# A nanobody against a YaeF/YiiX amidase

A surface that mixes exposed hydrocarbon with charged side chains poses a double problem: a binder has to cover the greasy parts without stranding a charge away from water or a partner. The site on this permuted papain-like amidase from Paenibacillus (YaeF/YiiX, C92 family) was such a surface, with leucines on strands bordered by loops rich in polar residues.

Target sequence: MKTKRVTYDEIKGSLQTGDLLFCHGIFTEALQVEAMQGSPWSHIGMVVRLPGFEEPLFWESTTTQTLEDVMEHRIKTGPMLVTLKERIATDVSDGYDALFAFRLLKGERNDGMLAKLKAFIEEVHEASFPSLERMAFELLEGKLLRVQAGFKSFFCSELVAETYMRLGIMDRSMPSNSYRPIDLSDRTDLPLTSGYALADELLTLQDV

Starting nanobody: EVQLVESGGGLVQAGGSLRLSCVASGITISDDFMAWYRQPPGNERDWVATIIEKRISYADSVKGRFTVSRDNAKNTLYLQMNSLEPEDTATYYCWDHDYKIWGQGTLVTVSS

Backbone model:
Amino acid sequence: MKTKRVTYDEIKGSLQTGDLLFCHGIFTEALQVEAMQGSPWSHIGMVVRLPGFEEPLFWESTTTQTLEDVMEHRIKTGPMLVTLKERIATDVSDGYDALFAFRLLKGERNDGMLAKLKAFIEEVHEASFPSLERMAFELLEGKLLRVQAGFKSFFCSELVAETYMRLGIMDRSMPSNSYRPIDLSDRTDLPLTSGYALADELLTLQDV
Amino acid sequence: EVQLVESGGGLVQAGGSLRLSCVASGITISDDFMAWYRQPPGNERDWVATIIEKRISYADSVKGRFTVSRDNAKNTLYLQMNSLEPEDTATYYCWDHDYKIWGQGTLVTVSS
Repeated sequence: MKTKRVTYDEIKGSLQTGDLLFCHGIFTEALQVEAMQGSPWSHIGMVVRLPGFEEPLFWESTTTQTLEDVMEHRIKTGPMLVTLKERIATDVSDGYDALFAFRLLKGERNDGMLAKLKAFIEEVHEASFPSLERMAFELLEGKLLRVQAGFKSFFCSELVAETYMRLGIMDRSMPSNSYRPIDLSDRTDLPLTSGYALADELLTLQDV
Repeated sequence: EVQLVESGGGLVQAGGSLRLSCVASGITISDDFMAWYRQPPGNERDWVATIIEKRISYADSVKGRFTVSRDNAKNTLYLQMNSLEPEDTATYYCWDHDYKIWGQGTLVTVSS
């Protein structure tokens, strides 16, 4: 079955906390990450729905300094919470050939999950994005040695994996720094906690 | 019945060129999200290049030397490889992301 294509406008009303967005970019740093990961997916973040925000938010760790964090009201790097629509629009408008895919999370969302998410966001909002060399080392530690990296820095897929673990969506059989964007994609059979599953990728093309 | 079949691999001297073909059957690939990967001996598959519709992206290690193209009439994806280096030695695979299928691969060996 050919992968379904959707626009943001078609899917935005269905987006819930825990849904994933994959990005393919042409940033110099993003291309280096892609080569190390063996994947065209260079970036990943998580959809967040919070009371007080009508639009979906996007929870990500990045070095891009084009949007303000909606909670801290400043431009930063590392873990940040931005408006999802603006992230998609910014990546398209900055002259990148950005390609996106959503994976919708099936499973229960409840007030306990929201409370854990808010606590985690508060815990790590001061964290940074690691250097390329540090990211490579942390991936090696996680995958081969099962060593959990500290939470003073997060690369993109590490943040998503740790968030899922904190929300109870994924167990800690592997450390969060062992995950690359491709490991969270529908190319792999990612084991999630009983009652949760990720749907197949929905490709999202924003230009004509 | 749905297949991707790569061809055009072989032995080539450093500085040389090869063109790989990926012929699709059972599907039409004209706007598919497709990619080339390569697997050096004893290593994981590494991403080489991606095409979706008319958008093409390359890994840094091949940018400027490799070119992707798609011939819709022949239902074929191409990888033109120029200025080949010994580090390009690998089995090259075609991937269709829309159908989640791999080709069988074609071996490229670049001698010094």

Nothing was measured in a lab; every structure and every ranking was a computed prediction. Residues are numbered sequentially along each chain, not by an antibody scheme. All substitutions were in the nanobody, and each mutant was compared with the parent sequence, meaning the best design up to that point.

## CDR1, CDR3 and the target's N-terminus

The first mutant, with D32A and F33Q in CDR1 and Y99N in CDR3, ranked far worse. D32 had formed a salt bridge with target K2, F33 had rested on target P40, W41 and L203, and Y99 had lain against target M1 and K2. The mutant could not be placed reliably, so no new contacts could be read. Losing a charge and both aromatic rings plausibly cost too much at once.

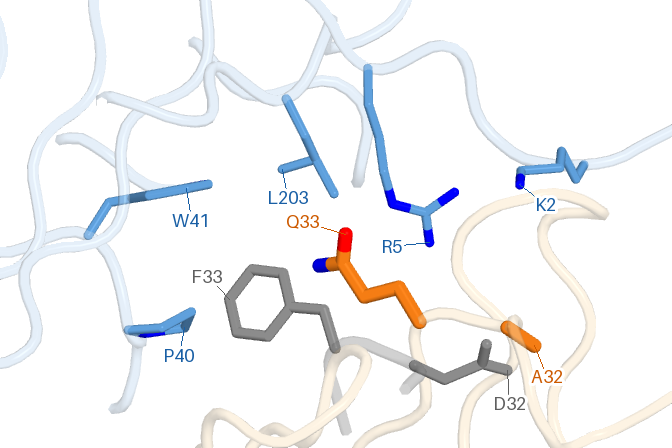
F33Q and D32A near target K2, P40, W41 and L203, with old side chains gray, new ones orange and target residues blue. Dashes in these pictures mark polar contacts in a single prediction; a bond that most other predictions lack is treated as absent in the text.

Pairing I52L in CDR2 with D98P in CDR3 also ranked far worse and left the binding mode uncertain. I52 had touched target L99 and L205, while D98 had made backbone hydrogen bonds with target T3 and a salt bridge with target R5. Proline has neither a backbone NH nor a charge, which made it the likelier culprit.

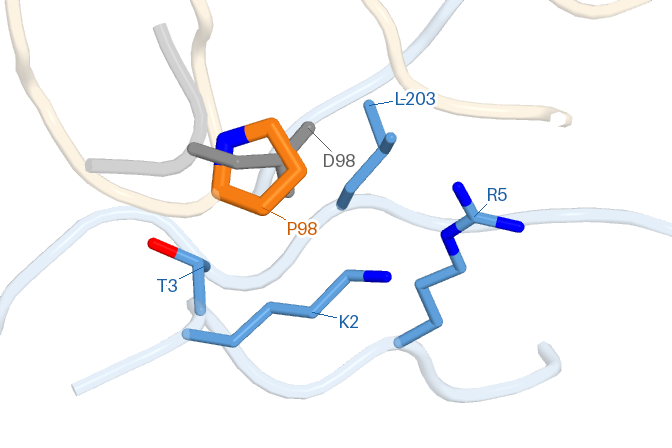
D98P beside target K2, T3 and R5.

F33Y with the CDR2 substitution R55L ranked worse, with no dependable pose. Tyrosine added a hydroxyl to a ring in hydrophobic surroundings, and leucine removed the salt bridge from R55 to target D207. Either could have been responsible.

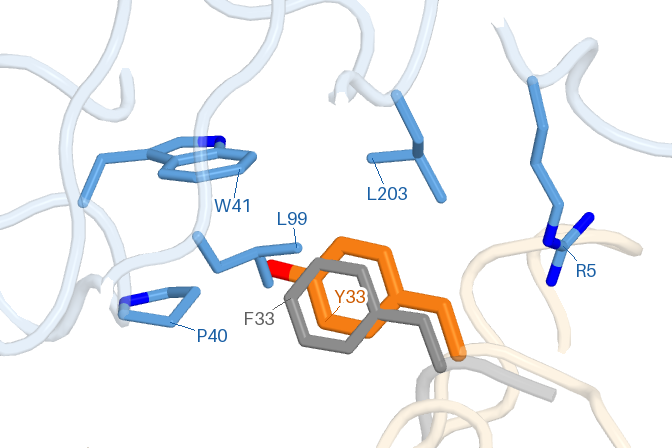
F33Y among target P40, W41, L99 and L203.

D32N and Y99I together left the ranking about level. N32 hydrogen-bonded to target K2 in place of the salt bridge, and I99 only grazed target M1. Elsewhere, binder Y37 reached target S39 and binder K100 reached target R187. Neither the charge at 32 nor the ring at 99 seemed essential, but the parent sequence stayed.

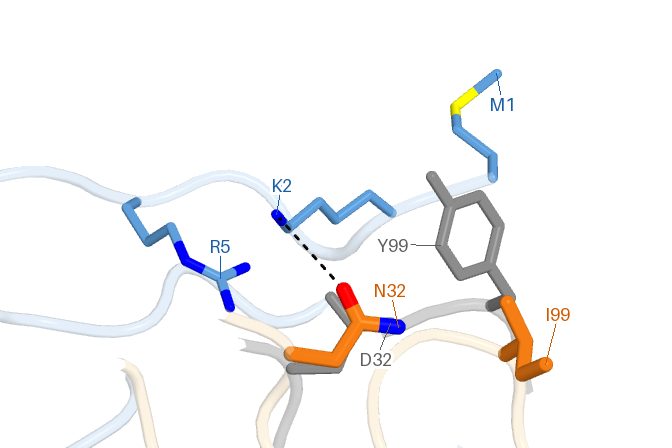
D32N and Y99I near target M1 and K2.

The mutant combining I52L and D98Q ranked worse and had no well-defined placement. Glutamine kept the backbone NH but could not form a salt bridge with target R5. Because I52L was present again, a poorer fit against the target's leucines could not be excluded.

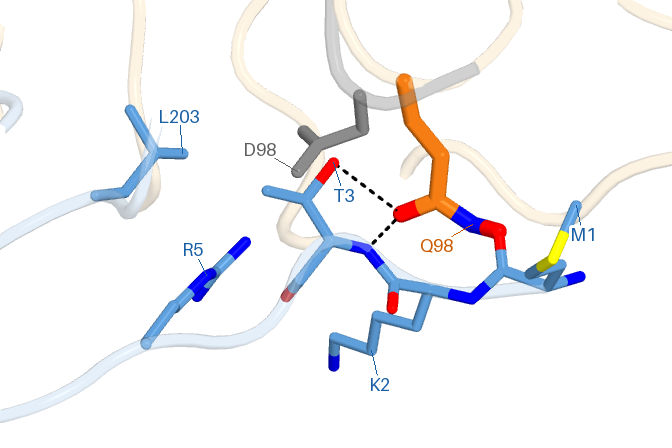
D98Q beside target K2, T3 and R5.

A far worse ranking followed F33R, H97K and D98N. In CDR3, H97 had hydrogen-bonded to target T3 and E201. Although the new pose was unreliable, these changes added positive charge and removed an acid near target K2 and R5, suggesting repulsion as well as the loss of the F33 ring.

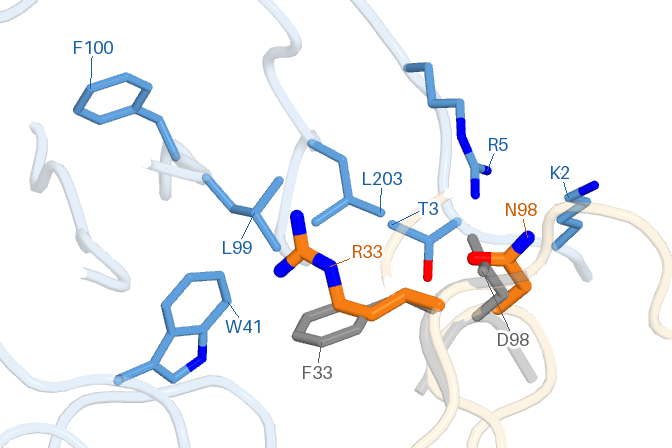
D98N and F33R, laid onto the parent's pose, near target T3, R5, W41 and L203.

## CDR2 and the target's leucine patch

D31T in CDR1 with E53M in CDR2 ranked far worse. D31 had hydrogen-bonded through its backbone to target R5, and E53 had leaned on target L205. Those contacts did not explain the drop, and the mutant gave no trustworthy pose. Removing both acids may have weakened attraction to the nearby basic residues.

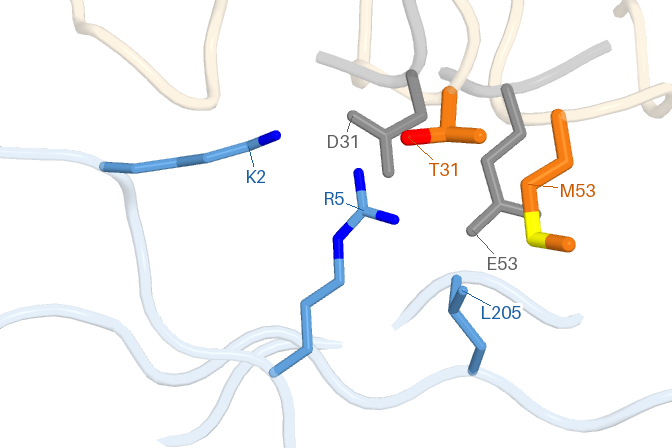
D31T and E53M with target K2, R5 and L205.

The ranking hardly moved with I52V and S57T in CDR2 plus Y99W. The shorter V52 kept target L99 but lost L205. T57 preserved serine's hydroxyl and its hydrogen bond to target H24, and W99 covered target M1 and K2 as tyrosine had. These conservative changes were tolerated but not carried forward.

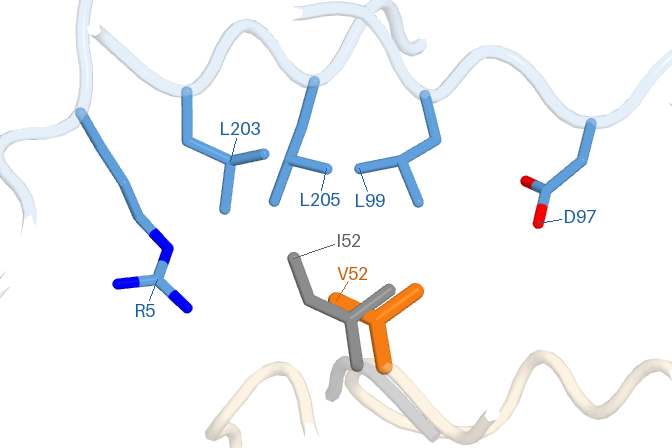
I52V facing target L99, L203 and L205.

Y58W in CDR2 with Y99E ranked worse, and its placement was doubtful. Y58 had made no consistent target contact, so any effect of tryptophan may have been indirect. Glutamate might have complemented target K2, but it offered less nonpolar surface to target M1.

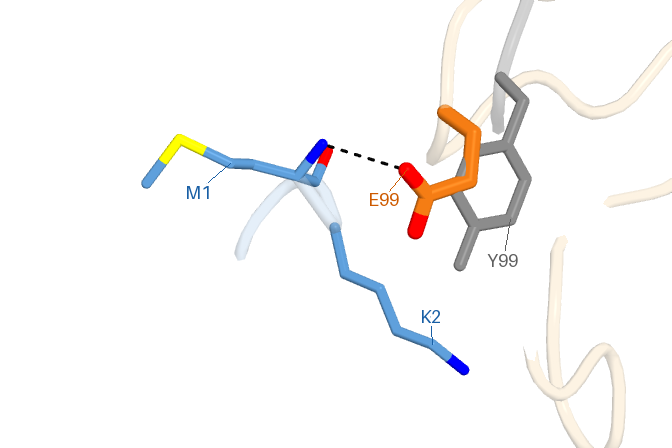
Y99E next to target M1 and K2.

Combining E53R, R55S and the CDR3 substitution K100R ranked worse too, without a credible pose. K100 had bonded to target T3 and D186, which arginine could in principle also do. Reversing the charge at 53 near target R5, or removing the R55 salt bridge to target D207, may have mattered more.

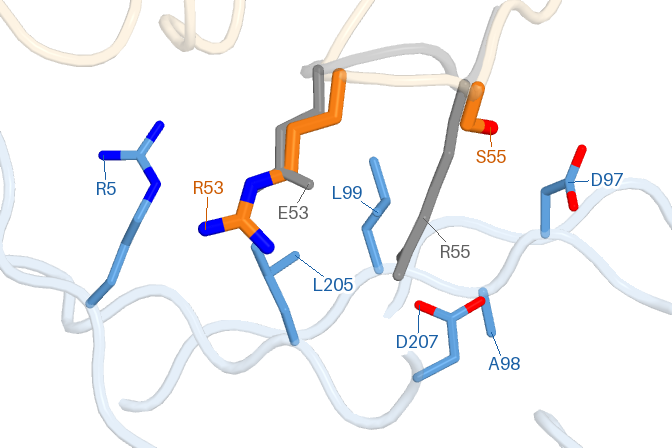
R55S and E53R, laid onto the parent's pose, near target R5, D97, L205 and D207.

The mutant carrying I52E, Y58E and Y99M ranked better and became the parent sequence. E52 gave up target L205 but formed a salt bridge with target R5 while still touching target L99, as glutamate's hydrocarbon stem and charged tip allow. M99 retained target M1 and K2, and E58 had no lasting contact. Binder T28, F33 and T50 gained target K2, H24 and P40, respectively, while binder W47 lost H24. The salt bridge may have helped, but it was not tested alone.

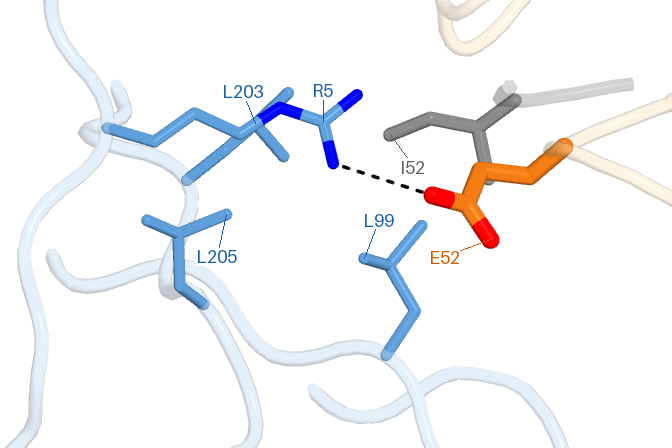
I52E with target R5, L99 and L205.

## The CDR loops around target R5, W41 and E201

T28R in CDR1, together with F33K and S57G, ranked far worse and could not be positioned with confidence. T28 had made a backbone hydrogen bond to target K2, and S57 had bonded to target H24 through a hydroxyl that glycine lacks. F33 had been nestled among target H24, P40, W41, L99 and L203, probably a poor place for lysine's charge.

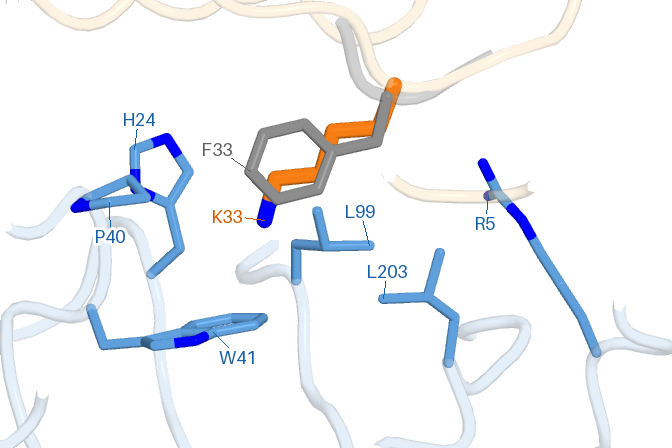
F33K, laid onto the parent's pose, among target H24, P40, W41, L99 and L203.

D31E with D98T likewise ranked far worse, its pose unresolved. Glutamate kept the charge at 31, whereas threonine removed the acid that paired with target R5. Its branched side chain may also have disturbed the backbone bonding to target T3.

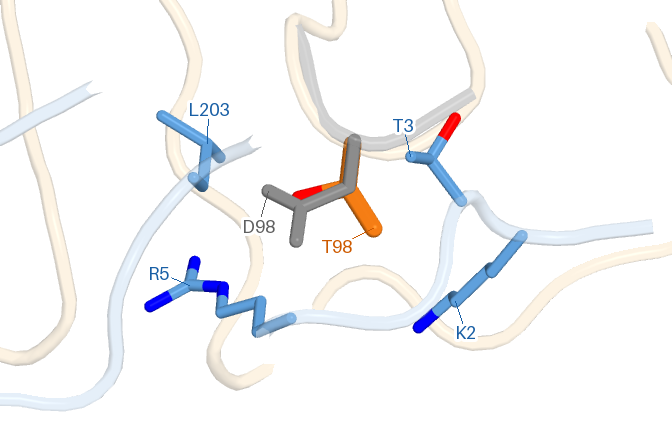
D98T, laid onto the parent's pose, beside target T3 and R5.

For T28D, R55Y and H97R, the ranking was far worse. In this parent, R55 had hydrogen-bonded to the backbone of target H24 and D97, and H97 had fitted against target W41 and L203 while bonding to E201. No firm pose emerged. Arginine may have been too long for the histidine's niche, though the other substitutions clouded that reading.

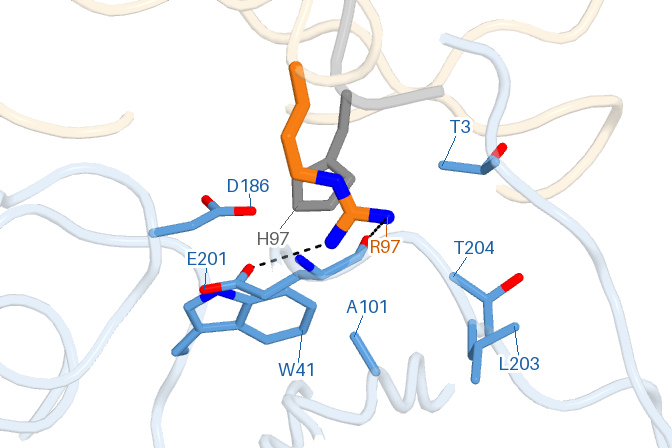
H97R near target W41, E201 and L203.

A59G in CDR2 with K100P ranked far worse, again with uncertain geometry. A59 had not held any target contact, but K100 had formed a salt bridge with target D186 and a hydrogen bond to the backbone of target E201. Proline could supply neither and may also have bent CDR3.

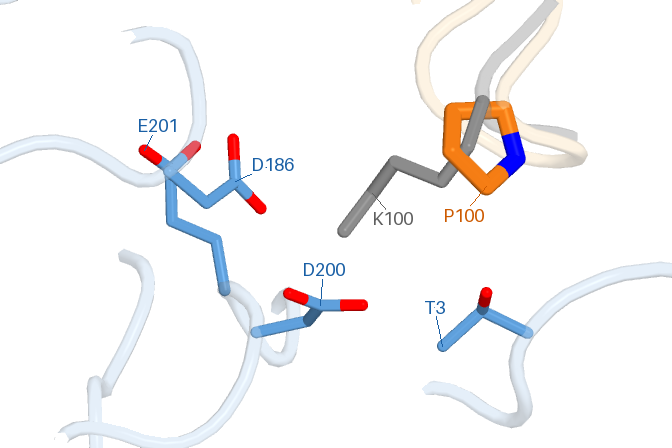
K100P, laid onto the parent's pose, near target D186 and E201.

The CDR1 pair D31R and F33M produced a far worse ranking and no reliable complex. Arginine brought a positive charge to a position that had bonded to target R5. Methionine remained hydrophobic but lacked the flat ring that had lain among target P40, W41 and L203. Both changes were plausible causes.

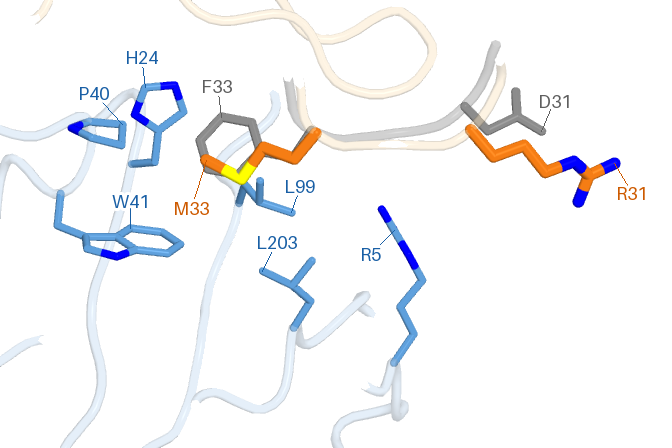
F33M and D31R with target R5, P40, W41 and L203.

## CDR2 from target H24 to L205

T50I and R55L, both in CDR2, ranked better and were adopted into the parent sequence. I50 traded threonine's hydrogen bond to target H24 for nonpolar contact with it, and still touched target P40. L55 lost arginine's hydrogen bonds but stayed against target D97. Framework D46 gained target Q37 and G38, while F33 left target H24 and P40, and W47 left target G38. Closer hydrophobic packing may have outweighed the lost bonds. R55L had ranked worse alongside F33Y, so its companions or the parent apparently mattered.

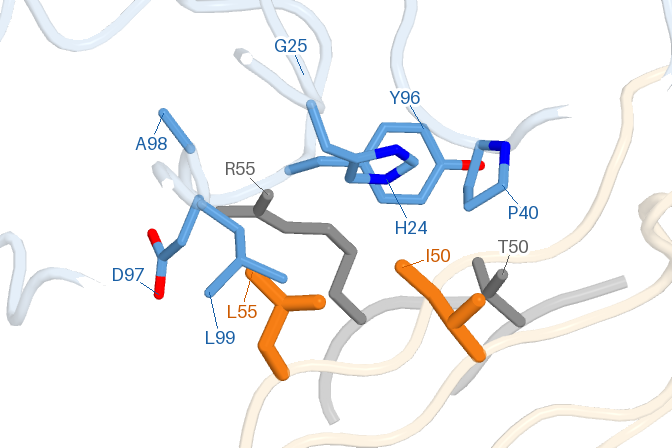
R55L and T50I with target H24, P40 and D97.

E52I with M99R ranked better, giving a new parent sequence. The restored I52 surrendered the salt bridge to target R5 but spanned target L99 and L205 again. R99 lost methionine's contact with target K2 and merely brushed M1. Binder E53 and D98 regained packing against target L205 and T3, respectively, while H97 lost some against target E201. Since both directions of the swap at 52 accompanied gains, the effect there may have depended on context, or the gains came from the other substitutions.

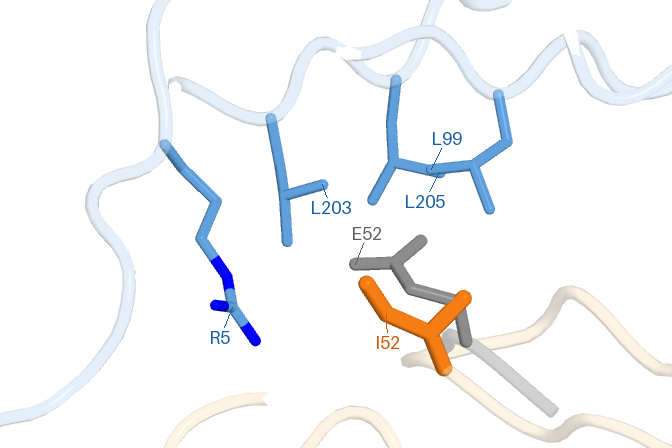
E52I facing target R5, L99 and L205.

## The whole interface

The best design carried T50I, R55L, Y58E and Y99R relative to the start. It ranked far better than the starting nanobody, and its interface was predicted with confidence.

Final nanobody: EVQLVESGGGLVQAGGSLRLSCVASGITISDDFMAWYRQPPGNERDWVAIIIEKLISEADSVKGRFTVSRDNAKNTLYLQMNSLEPEDTATYYCWDHDRKIWGQGTLVTVSS

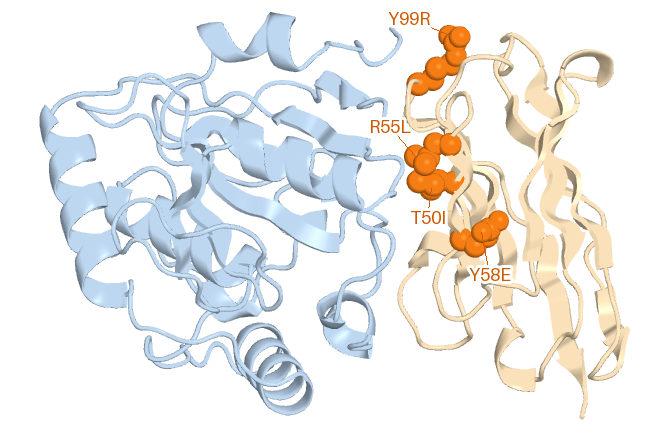
The final complex, with the target pale blue, the nanobody pale orange and side chains that differ from the start as orange spheres.

The predictions favored hydrophobic cover for the target's strands and the adjoining loop: F33 on target L99 and L203, I52 on L99 and L205, and I50 with W47 on H24 and P40. Leucine suited position 55 in this setting, and serine or threonine at 57 supplied a hydroxyl for target H24.

Around that patch, they favored matched polar partners. D98 paired with the target's T3 backbone and R5, with D31 also bonding to R5 and D32 to K2. H97 met target E201, and K100 met target D186. The framework contributed too, with E44 at target R180, D46 at Q37 and G38, and Y37 and W102 at R187. Position 99 accepted varied large side chains.

Every mutant that replaced D31, F33, H97, D98 or K100 ranked worse, although none changed one of them alone. The predictions therefore favored keeping those residues, and avoiding proline at 98 or 100, charge at 33, and basic side chains at 31 or 53, close to the target's R5.